The target was a type II toxin-antitoxin system prevent-host-death family antitoxin from a Chloroflexota bacterium.

Target sequence: MEHVIPSGALRRQPGICLARAAQGETFVVLRHGRPIAILRPPRDEDVTERRSATLLWRNLRELLSEGQRKALLITWYGMGTAVLEPLPSNWEEGDEL

Starting antibody Fv, with VH and VL each numbered sequentially: VH: EVKLVESGPELKKPGETVKISCKASGFTSTFILMNWVKQAPGKGLKWMGWINTDTGEPTYADDFKGRFAFSLETSASTAYLQINNLKNEDTATYFCARANYYVRFLDYWGQGTTLTVSS VL: DIVMTQAPATLSVTPGDRVSLSCRASQSVSYDLYWYQQKSHESPRLLLKYLNTPASGIPSRFSGSGSGSDFTLTINSVEPEDVGMYYCQNTYTSSHTFGGGTKLEIK

This is the structural model for those sequences.
């Protein structure tokens, strides 16, 4: 199930958002009303740099900035729990211009 | 420039079949859902469902499971709405409308196809 | 399915008026709420996305507010060209329901 979430809401409840992503939900993260990144469930084929889930609480701005440029596997207790990744390269949205 | 051009008006009798087309241009089909929306005369908008333009997999709203079929002709950049066993209540304008797979608002709309079903 | 209820059904105003159109959802739809305008004999067009973000080319007199299940479209100073129907829509569940619409007309 796909949802949008402002980055401020992600900051307030990162654990809930992470758990929902782990359970199959995909979030489009918004900043100032614009999509910037996707937080989604991990897939077996995901081969990407690992980041601790504690960064969601400790350093969310930097984590989101990095996730806009490359896919990051978010790990919780050593387990891949979600992926934070850039928007697809051919993202089309009617008011992107 | 994104464009969705629908086929012309249809006049049908109950029990017949109609196939409405929506020709797309100005965008790639990746991560796109082509939605169909019904508007009966003098009534509001009713979401019918979509077809995933990457996979060809349709999704129907509960009220539109059965007589309604969405399909694609990718070589012609065209989506189709087929309505079988037409009923008087199918009289409406049918819009195709585009959404991104992830953010599901309808950013571009066809001009609408008016269907009249009368005996 | 989430029921979207819009009020009032018809709103008659004078140009320059500030008006508010209500949209209520039967359950929370989070930020998956959109507004559309449909002028007579035209296709709908997107006005606001994500509750309150104007779509490209939408005049600044249109704004959105609300949260969860209770939302408002505000037109700060109505123009004659704003006559038409206004619909809210949620995409929170797999059923992407529209509200019944509000007709805006000039006295």
């Amino acid at each position: 199930m796909e949802h949008v979430i402002p980055s401020g809401a992600l900051r307030r409840q990162p654990g809930i958002c992470l758990a929902r992503a782990a359970q199959g939900e995909t979030f489009v993260v918004l900043r100032h009303g614009r999509p910037i990144a996707i937080l989604r469930p991990p897939r077996d084929e995901d081969v990407t740099e690992r980041r601790s889930a504690t960064l969601l609480w400790r350093n969310l701005r930097e984590l989101l900035s990095e996730g806009q440029r490359k896919a990051l596997l978010i790990t919780w207790y050593g387990m891949g729990t979600a992926v934070l990744e850039p928007l697809p390269s051919n993202w089309e949205e009617g008011d992107e211009l | 420039e994104v464009k969705l051009v629908e086929s012309g008006p249809e006049l049908k009798k109950p029990g017949e079949t109609v196939k409405i087309s929506c020709k797309a241009s100005g965008f790639t089909s990746t991560f796109i859902l082509m939605n169909w929306v019904k508007q009966a005369p003098g009534k509001g908008l009713k979401w019918m469902g979509w077809i995933n333009t990457d996979t060809g997999e349709p999704t129907y709203a509960d009220d539109f499971k059965g007589r309604f079929a969405f399909s694609l002709e990718t070589s012609a950049s065209t989506a189709y709405l087929q309505i079988n066993n037409l009923k008087n209540e199918d009289t409406a304008t049918y819009f195709c409308a585009r959404a991104n797979y992830y953010v599901r608002f309808l950013d571009y709309w066809g001009q609408g196809t008016t269907l009249t079903v009368s005996s | 399915d989430i029921v979207m209820t819009q009020a009032p059904a018809t709103l008659s105003v004078t140009p320059g008026d500030r008006v508010s159109l209500s949209c209520r959802a039967s359950q929370s739809v989070s930020y998956d709420l959109y507004w559309y305008q449909q002028k007579s004999h035209e296709s709908p067009r997107l006005l606001l996305k994500y509750l309150n973000t104007p779509a490209s080319g939408i005049p600044s007199r249109f704004s959105g507010s609300g949260s969860g299940s209770d939302f408002t479209l505000t037109i700060n100073s109505v123009e004659p060209e704003d006559v038409g129907m206004y619909y809210c829509q949620n995409t929170y569940t797999s059923s992407h329901t529209f509200g019944g619409g509000t007709k805006l007309e000039i006295k």

All structures, and every gain, loss or lack of change in binding, were computed rather than measured.

## Candidate 1: VL Ser30

Mutating VL Ser30 to Glu, in CDR-L1, was predicted to boost binding. The serine had only grazed target Val4, whereas the longer, negatively charged glutamate formed a salt bridge with Arg20 on a target helix. This new charge pair probably explained the gain. Nearby, target His3 lost a hydrogen bond with VL Asp32 and gained one with the backbone of VL Tyr92. The candidate became the parent sequence.

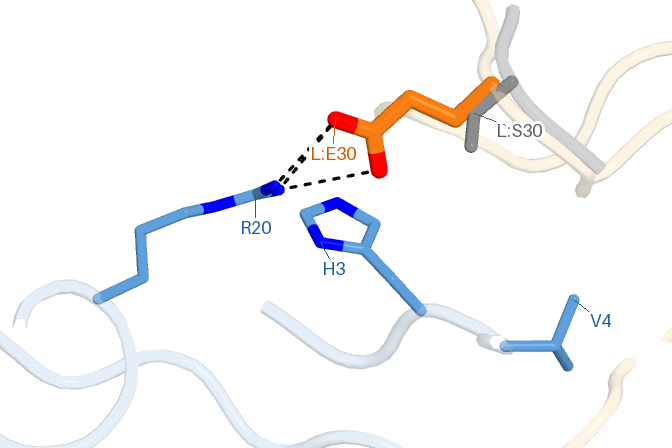
VL Ser30 to Glu beside target His3, Val4 and Arg20, with the old side chain gray, the new one orange and target residues blue. In every panel, a dashed line is a polar contact in that particular model; some don't hold up in repeat predictions, and the text doesn't count them.

## Candidate 2: VL Thr93

VL Thr93 to Ala, in CDR-L3, diminished predicted binding. The alanine rested against target Met1, which the threonine had hardly reached. However, packing was lost between VH Tyr101 and target Glu2, VH Tyr102 and target Val28, and VL Asp32 and target His3. These losses apparently outweighed the local gain, and Thr93 was kept.

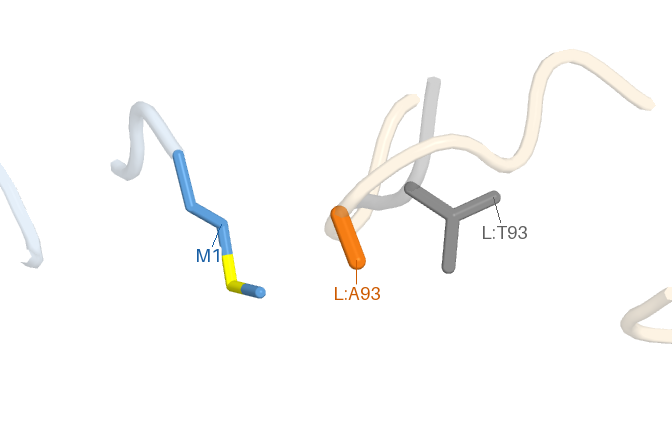
VL Thr93 to Ala, with target Met1.

## Candidate 3: VH Tyr108

Changing VH Tyr108 to Ile, at the end of CDR-H3, left predicted binding about the same. Both side chains lay against target Gly94. Glycine offers only backbone to pack against, and in this setting a branched aliphatic group seemed to cover it as well as an aromatic ring. The parent sequence retained its tyrosine.

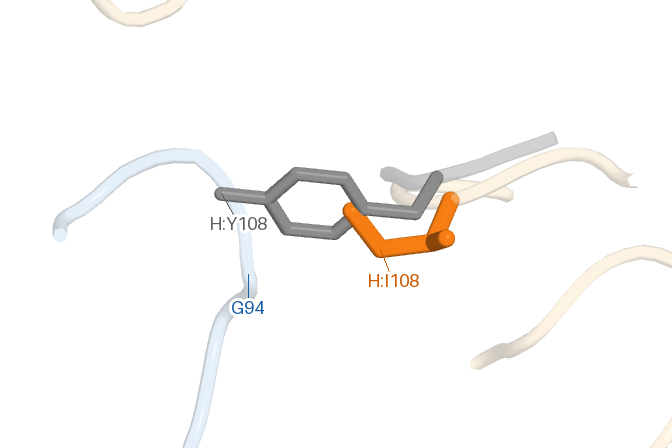
VH Tyr108 to Ile, with target Gly94.

## Candidate 4: VH Val103 and VL Asp32

Together, VH Val103 to Thr and VL Asp32 to Pro were predicted to diminish binding sharply. The candidate could not be placed reliably on the target, so only the old contacts could be read. In CDR-H3, Val103 had touched target Val28 and Trp91, a hydrophobic patch where threonine's hydroxyl might be poorly accommodated. In CDR-L1, Asp32 had packed against target His3 and hydrogen-bonded to the backbone of target Val4, a bond that proline's side chain cannot make. Either mutation could have been responsible, and neither was kept.

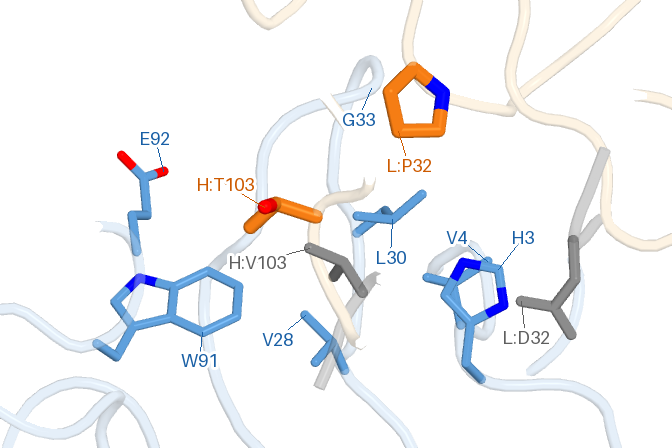
VH Val103 to Thr and VL Asp32 to Pro, with target residues including His3, Val4, Val28 and Trp91.

## Candidate 5: VH Arg104 and VL Tyr31

Pairing VH Arg104 to Gly with VL Tyr31 to Leu caused a large fall in predicted binding. Again, no dependable model of the complex emerged. Arg104 in CDR-H3 had formed a salt bridge with target Glu2, while Tyr31 in CDR-L1 had lain against target Pro6 and Ala9. Glycine removed the charge and may have loosened the loop, and leucine lacked the flat ring. Their effects could not be separated, and the parent sequence stood.

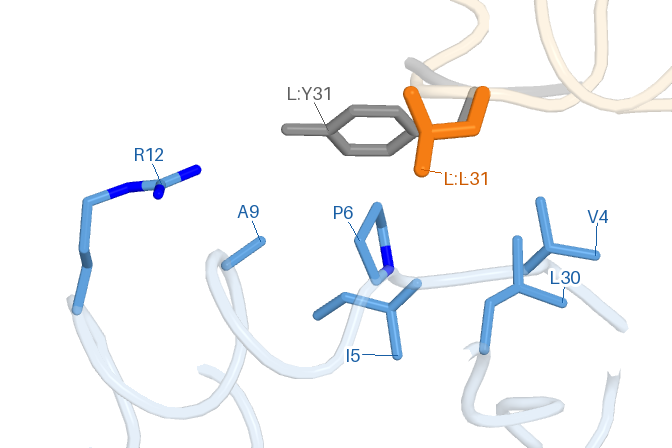
VL Tyr31 to Leu, laid onto the parent sequence's pose, with target residues including Pro6, Ala9 and Arg12.

## Candidate 6: VH Phe31 and VH Val103

The combination of VH Phe31 to Tyr and VH Val103 to Leu was predicted to boost binding. In CDR-H1, the tyrosine kept phenylalanine's contact with target Pro88 but not with Asn90. Leucine kept valine's contacts with target Val28 and Trp91 and also reached Pro35 and Glu93, suggesting room for a longer nonpolar side chain.

Among other shifts, VH Ser29 gained a hydrogen bond to the backbone of target Asn90, and target His3 switched its hydrogen bond back to VL Asp32. Neither mutation was tested alone, so the credit belonged to the pair, and both entered the parent sequence.

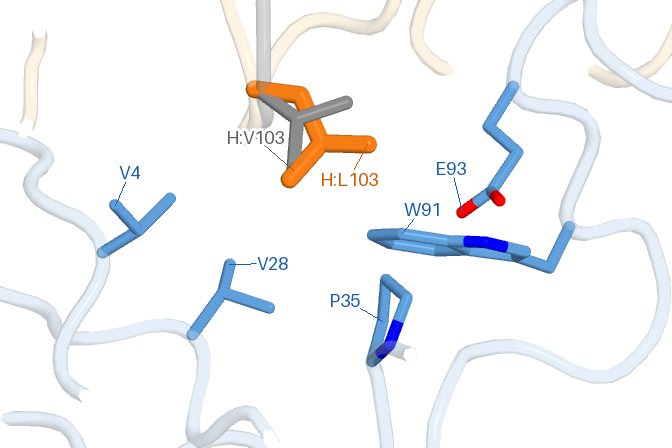
VH Val103 to Leu, with target Val4, Val28, Pro35, Trp91 and Glu93.

## Candidate 7: VL Tyr34

With VL Tyr34 to Met, in CDR-L1, predicted binding diminished. The tyrosine had merely brushed target Val4, and methionine made no lasting contact, so the local change explained little. Elsewhere, VH Tyr102 lost target Thr26 and Ile38 while gaining Glu2, VH Ser29 lost its bond to target Asn90, and VH Phe105 and Asp107 picked up target Asp95. The ring may have helped to position CDR-H3, and it was retained.

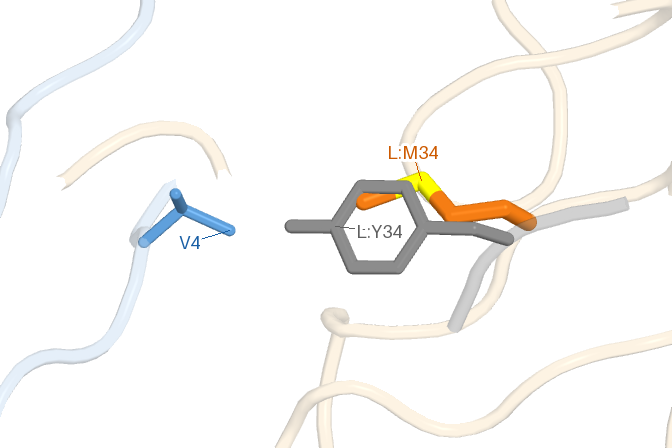
VL Tyr34 to Met, with target Val4.

## Candidate 8: VH Asn100 and VH Tyr101

Two adjacent CDR-H3 mutations, VH Asn100 to Phe and VH Tyr101 to Glu, were predicted to diminish binding greatly. The resulting arrangement on the target was too uncertain to interpret. Asn100 had packed against target Trp91 and hydrogen-bonded to the backbone of target Glu92, while Tyr101 had contacted target Glu2 through packing and a hydrogen bond. Phenylalanine could not supply asparagine's side-chain bond, and glutamate would have brought like charges together. Both explanations were plausible, and the pair was discarded.

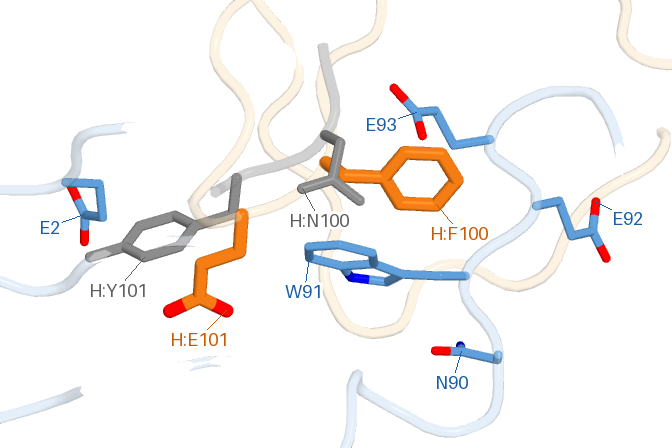
VH Asn100 to Phe and VH Tyr101 to Glu, with target residues including Glu2, Trp91 and Glu92.

## Candidate 9: VH Asp107

VH Asp107 to Gly, in CDR-H3, was predicted to boost binding greatly. The aspartate had packed against target Glu93 and Gly94 and hydrogen-bonded to the Gly94 backbone, whereas glycine only skimmed target Gly94 and Asp95. Its neighbors gained, however: VH Phe105 now lay against both of those residues, and VH Tyr108 reached target Asp95.

The target's C-terminal tail is rich in acidic residues, so removing a negative side chain probably relieved repulsion and let the tail settle against the aromatic rings. A residue could thus make a hydrogen bond and still be a net cost. This candidate became the parent sequence.

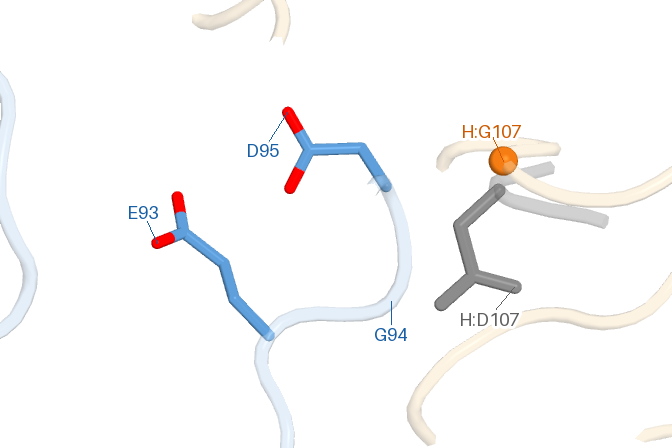
VH Asp107 to Gly, with target Glu93, Gly94 and Asp95.

## Candidate 10: VH Tyr31 and VH Asn100

Predicted binding dropped steeply when VH Tyr31 to Ile was combined with VH Asn100 to His. Isoleucine kept the contact with target Pro88 and added Asn90. Histidine still touched target Trp91 but lost the hydrogen bond to the Glu92 backbone. VH Leu103 and Phe105 also lost target Glu93, and Phe105 lost target Gly94. A disturbed hold on the tail may have outweighed the gains, which included a salt bridge between VH Arg98 and target Asp95. Neither mutation was isolated, and neither was kept.

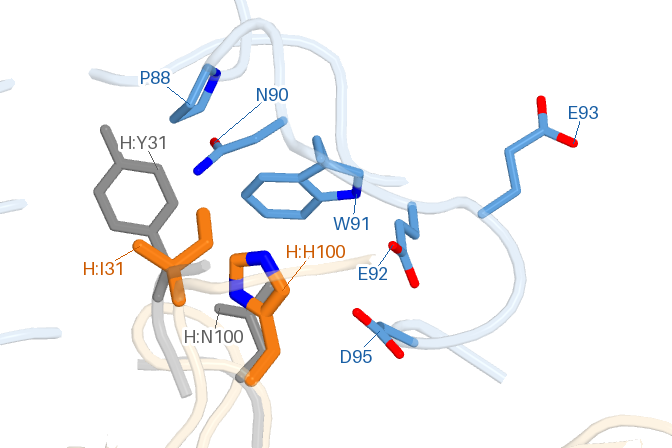
VH Tyr31 to Ile and VH Asn100 to His, with target residues including Pro88, Asn90, Trp91 and Glu92.

## Candidate 11: VH Tyr101 and VH Gly107

VH Tyr101 to Lys, together with VH Gly107 to Asp, was predicted to diminish binding markedly. Despite its complementary charge, lysine scarcely reached target Glu2, against which the tyrosine had packed. The restored aspartate touched target Gly94, but the tail contacts that VH Phe105 and Tyr108 had gained in candidate 9 disappeared. That reversal pointed to the aspartate as a cause, although lysine may have contributed. The parent sequence was unchanged.

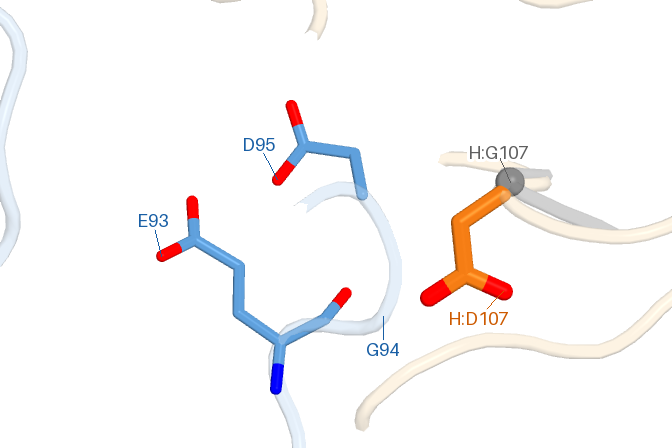
VH Gly107 to Asp, with target Glu93, Gly94 and Asp95.

## Candidate 12: VH Asn100 and VL Asp32

A large loss of predicted binding followed VH Asn100 to Tyr with VL Asp32 to Thr. Tyrosine kept a hydrogen bond to the backbone of target Glu92 but packed against that residue instead of Trp91. Threonine gave up aspartate's hydrogen bonds to target His3 and the Val4 backbone, remaining only faintly in touch with Val4. VH Phe105 and Tyr108 also lost tail contacts, although VL Lys49 gained a bond to the backbone of target Leu97. The interface seemed to have loosened in two regions, with the blame unresolved, and both mutations were dropped.

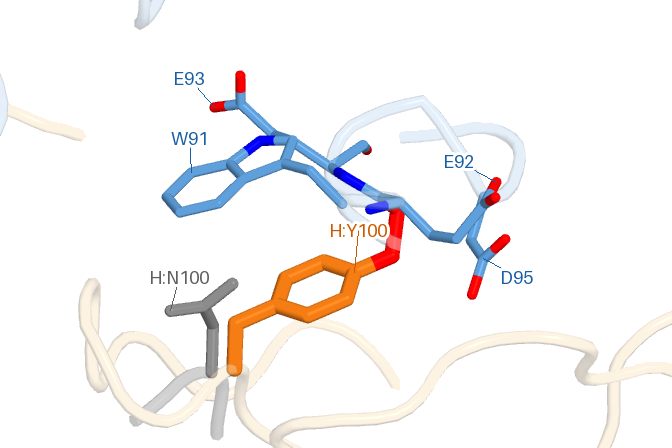
VH Asn100 to Tyr, with target Trp91, Glu92, Glu93 and Asp95.

## Candidate 13: VH Tyr31 and VL Tyr92

Introducing VH Tyr31 to Pro and VL Tyr92 to His had little net effect on predicted binding. Proline lost the contact with target Pro88, but VH Ser29 and Thr30 formed new hydrogen bonds with target Asn90. In CDR-L3, histidine preserved the packing against target His3 and added a hydrogen bond to it. Meanwhile, VH Tyr102 lost target Thr26 and Val28. Gains and losses may have cancelled, and the parent sequence stayed in place.

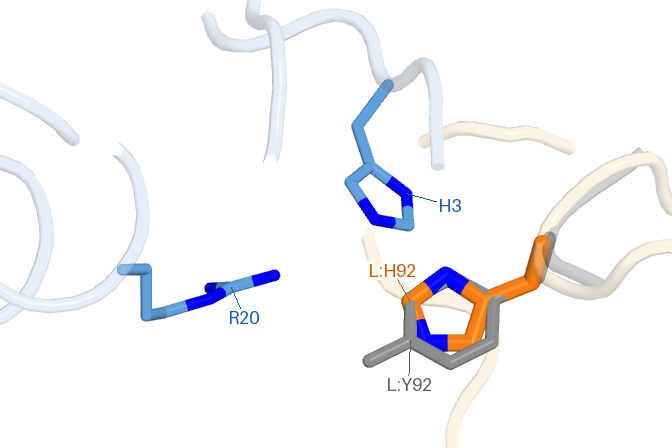
VL Tyr92 to His, with target His3 and Arg20.

## Candidate 14: VL Tyr50

On its own, VL Tyr50 to Leu was predicted to diminish binding substantially. This CDR-L2 tyrosine had covered target Val4, Leu30 and Gly33 while hydrogen-bonding to target Glu93. Leucine kept Leu30 and added Pro35 but lost the rest. VL Tyr31 also lost a hydrogen bond to target Arg12, and VL Thr53 lost target Gly33. Despite some new VH contacts, the site appeared to need the broad ring and hydroxyl that linked the target's strands to its tail. Tyr50 was kept.

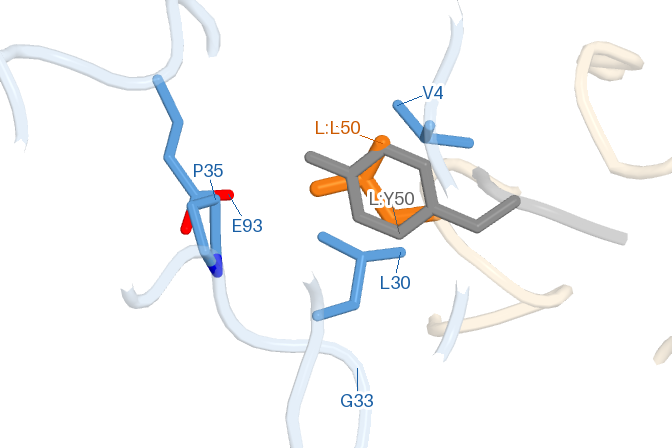
VL Tyr50 to Leu, with target Val4, Leu30, Gly33, Pro35 and Glu93.

## Candidate 15: VH Tyr102

VH Tyr102 to Val, in CDR-H3, strongly diminished predicted binding. The tyrosine had spanned target Thr26, Val28, Ile38 and Trp91, whereas valine touched only Val28 and Glu2. Packing between VH Tyr101 and target Glu2 was also lost, as was the bond from VL Tyr31 to target Arg12. Valine was probably too small to fill this largely hydrophobic surface, and the mutation was not adopted.

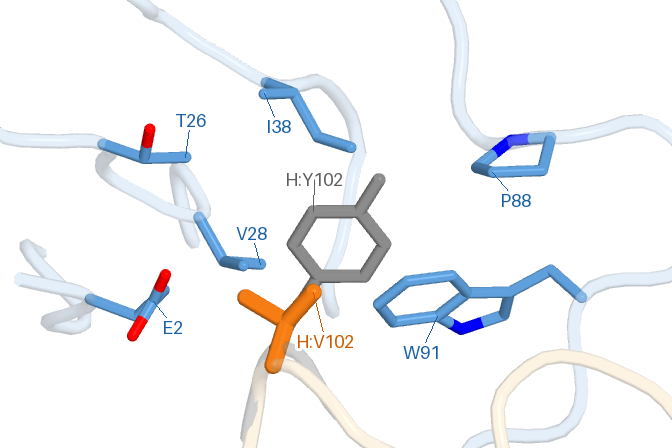
VH Tyr102 to Val, with target residues including Thr26, Val28, Ile38 and Trp91.

## What the predictions favored

The best design was candidate 9, carrying VL Ser30 to Glu, VH Phe31 to Tyr, VH Val103 to Leu and VH Asp107 to Gly. Its interface was modelled with confidence, and it was predicted to bind far better than the starting antibody.

Final sequence: VH: EVKLVESGPELKKPGETVKISCKASGFTSTYILMNWVKQAPGKGLKWMGWINTDTGEPTYADDFKGRFAFSLETSASTAYLQINNLKNEDTATYFCARANYYLRFLGYWGQGTTLTVSS VL: DIVMTQAPATLSVTPGDRVSLSCRASQSVEYDLYWYQQKSHESPRLLLKYLNTPASGIPSRFSGSGSGSDFTLTINSVEPEDVGMYYCQNTYTSSHTFGGGTKLEIK

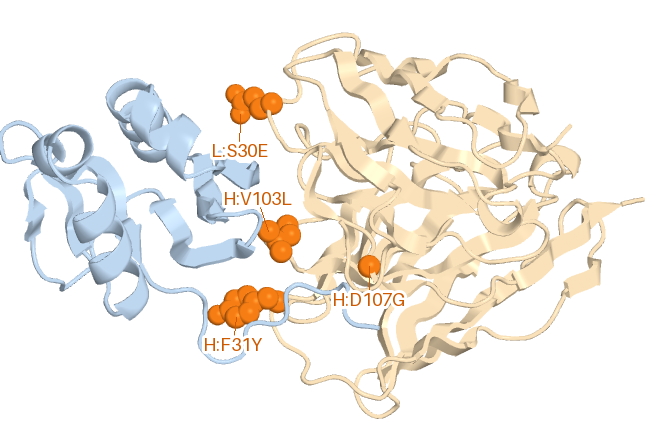
The final complex, with the target pale blue, the binder pale orange and side chains that differ from the start as orange spheres.

The predictions favored large side chains over the target's hydrophobic strand surface. Tyrosine suited VH position 102, by target Val28, Ile38 and Trp91, and VL position 50, by target Val4 and Leu30. Leucine at VH position 103 extended this coverage, although it was tested only alongside another mutation.

Along the target's acidic tail, the favored arrangement was glycine at VH position 107, leaving room for VH Phe105 and Tyr108, with VH Arg98 and VL Lys49 supplying positive charge. Elsewhere, VL Glu30 complemented target Arg20, and VH Arg104 complemented target Glu2. The small polar side chains of VH Asn100 and VL Asp32 bonded to the target backbone. Every candidate that replaced either was predicted to bind far worse, though each also carried a second mutation.

The predictions argued against aspartate at VH position 107, against shrinking VH Tyr102 or VL Tyr50, and against assuming that residues with little direct contact, such as VL Tyr34 and Thr93, were free to change.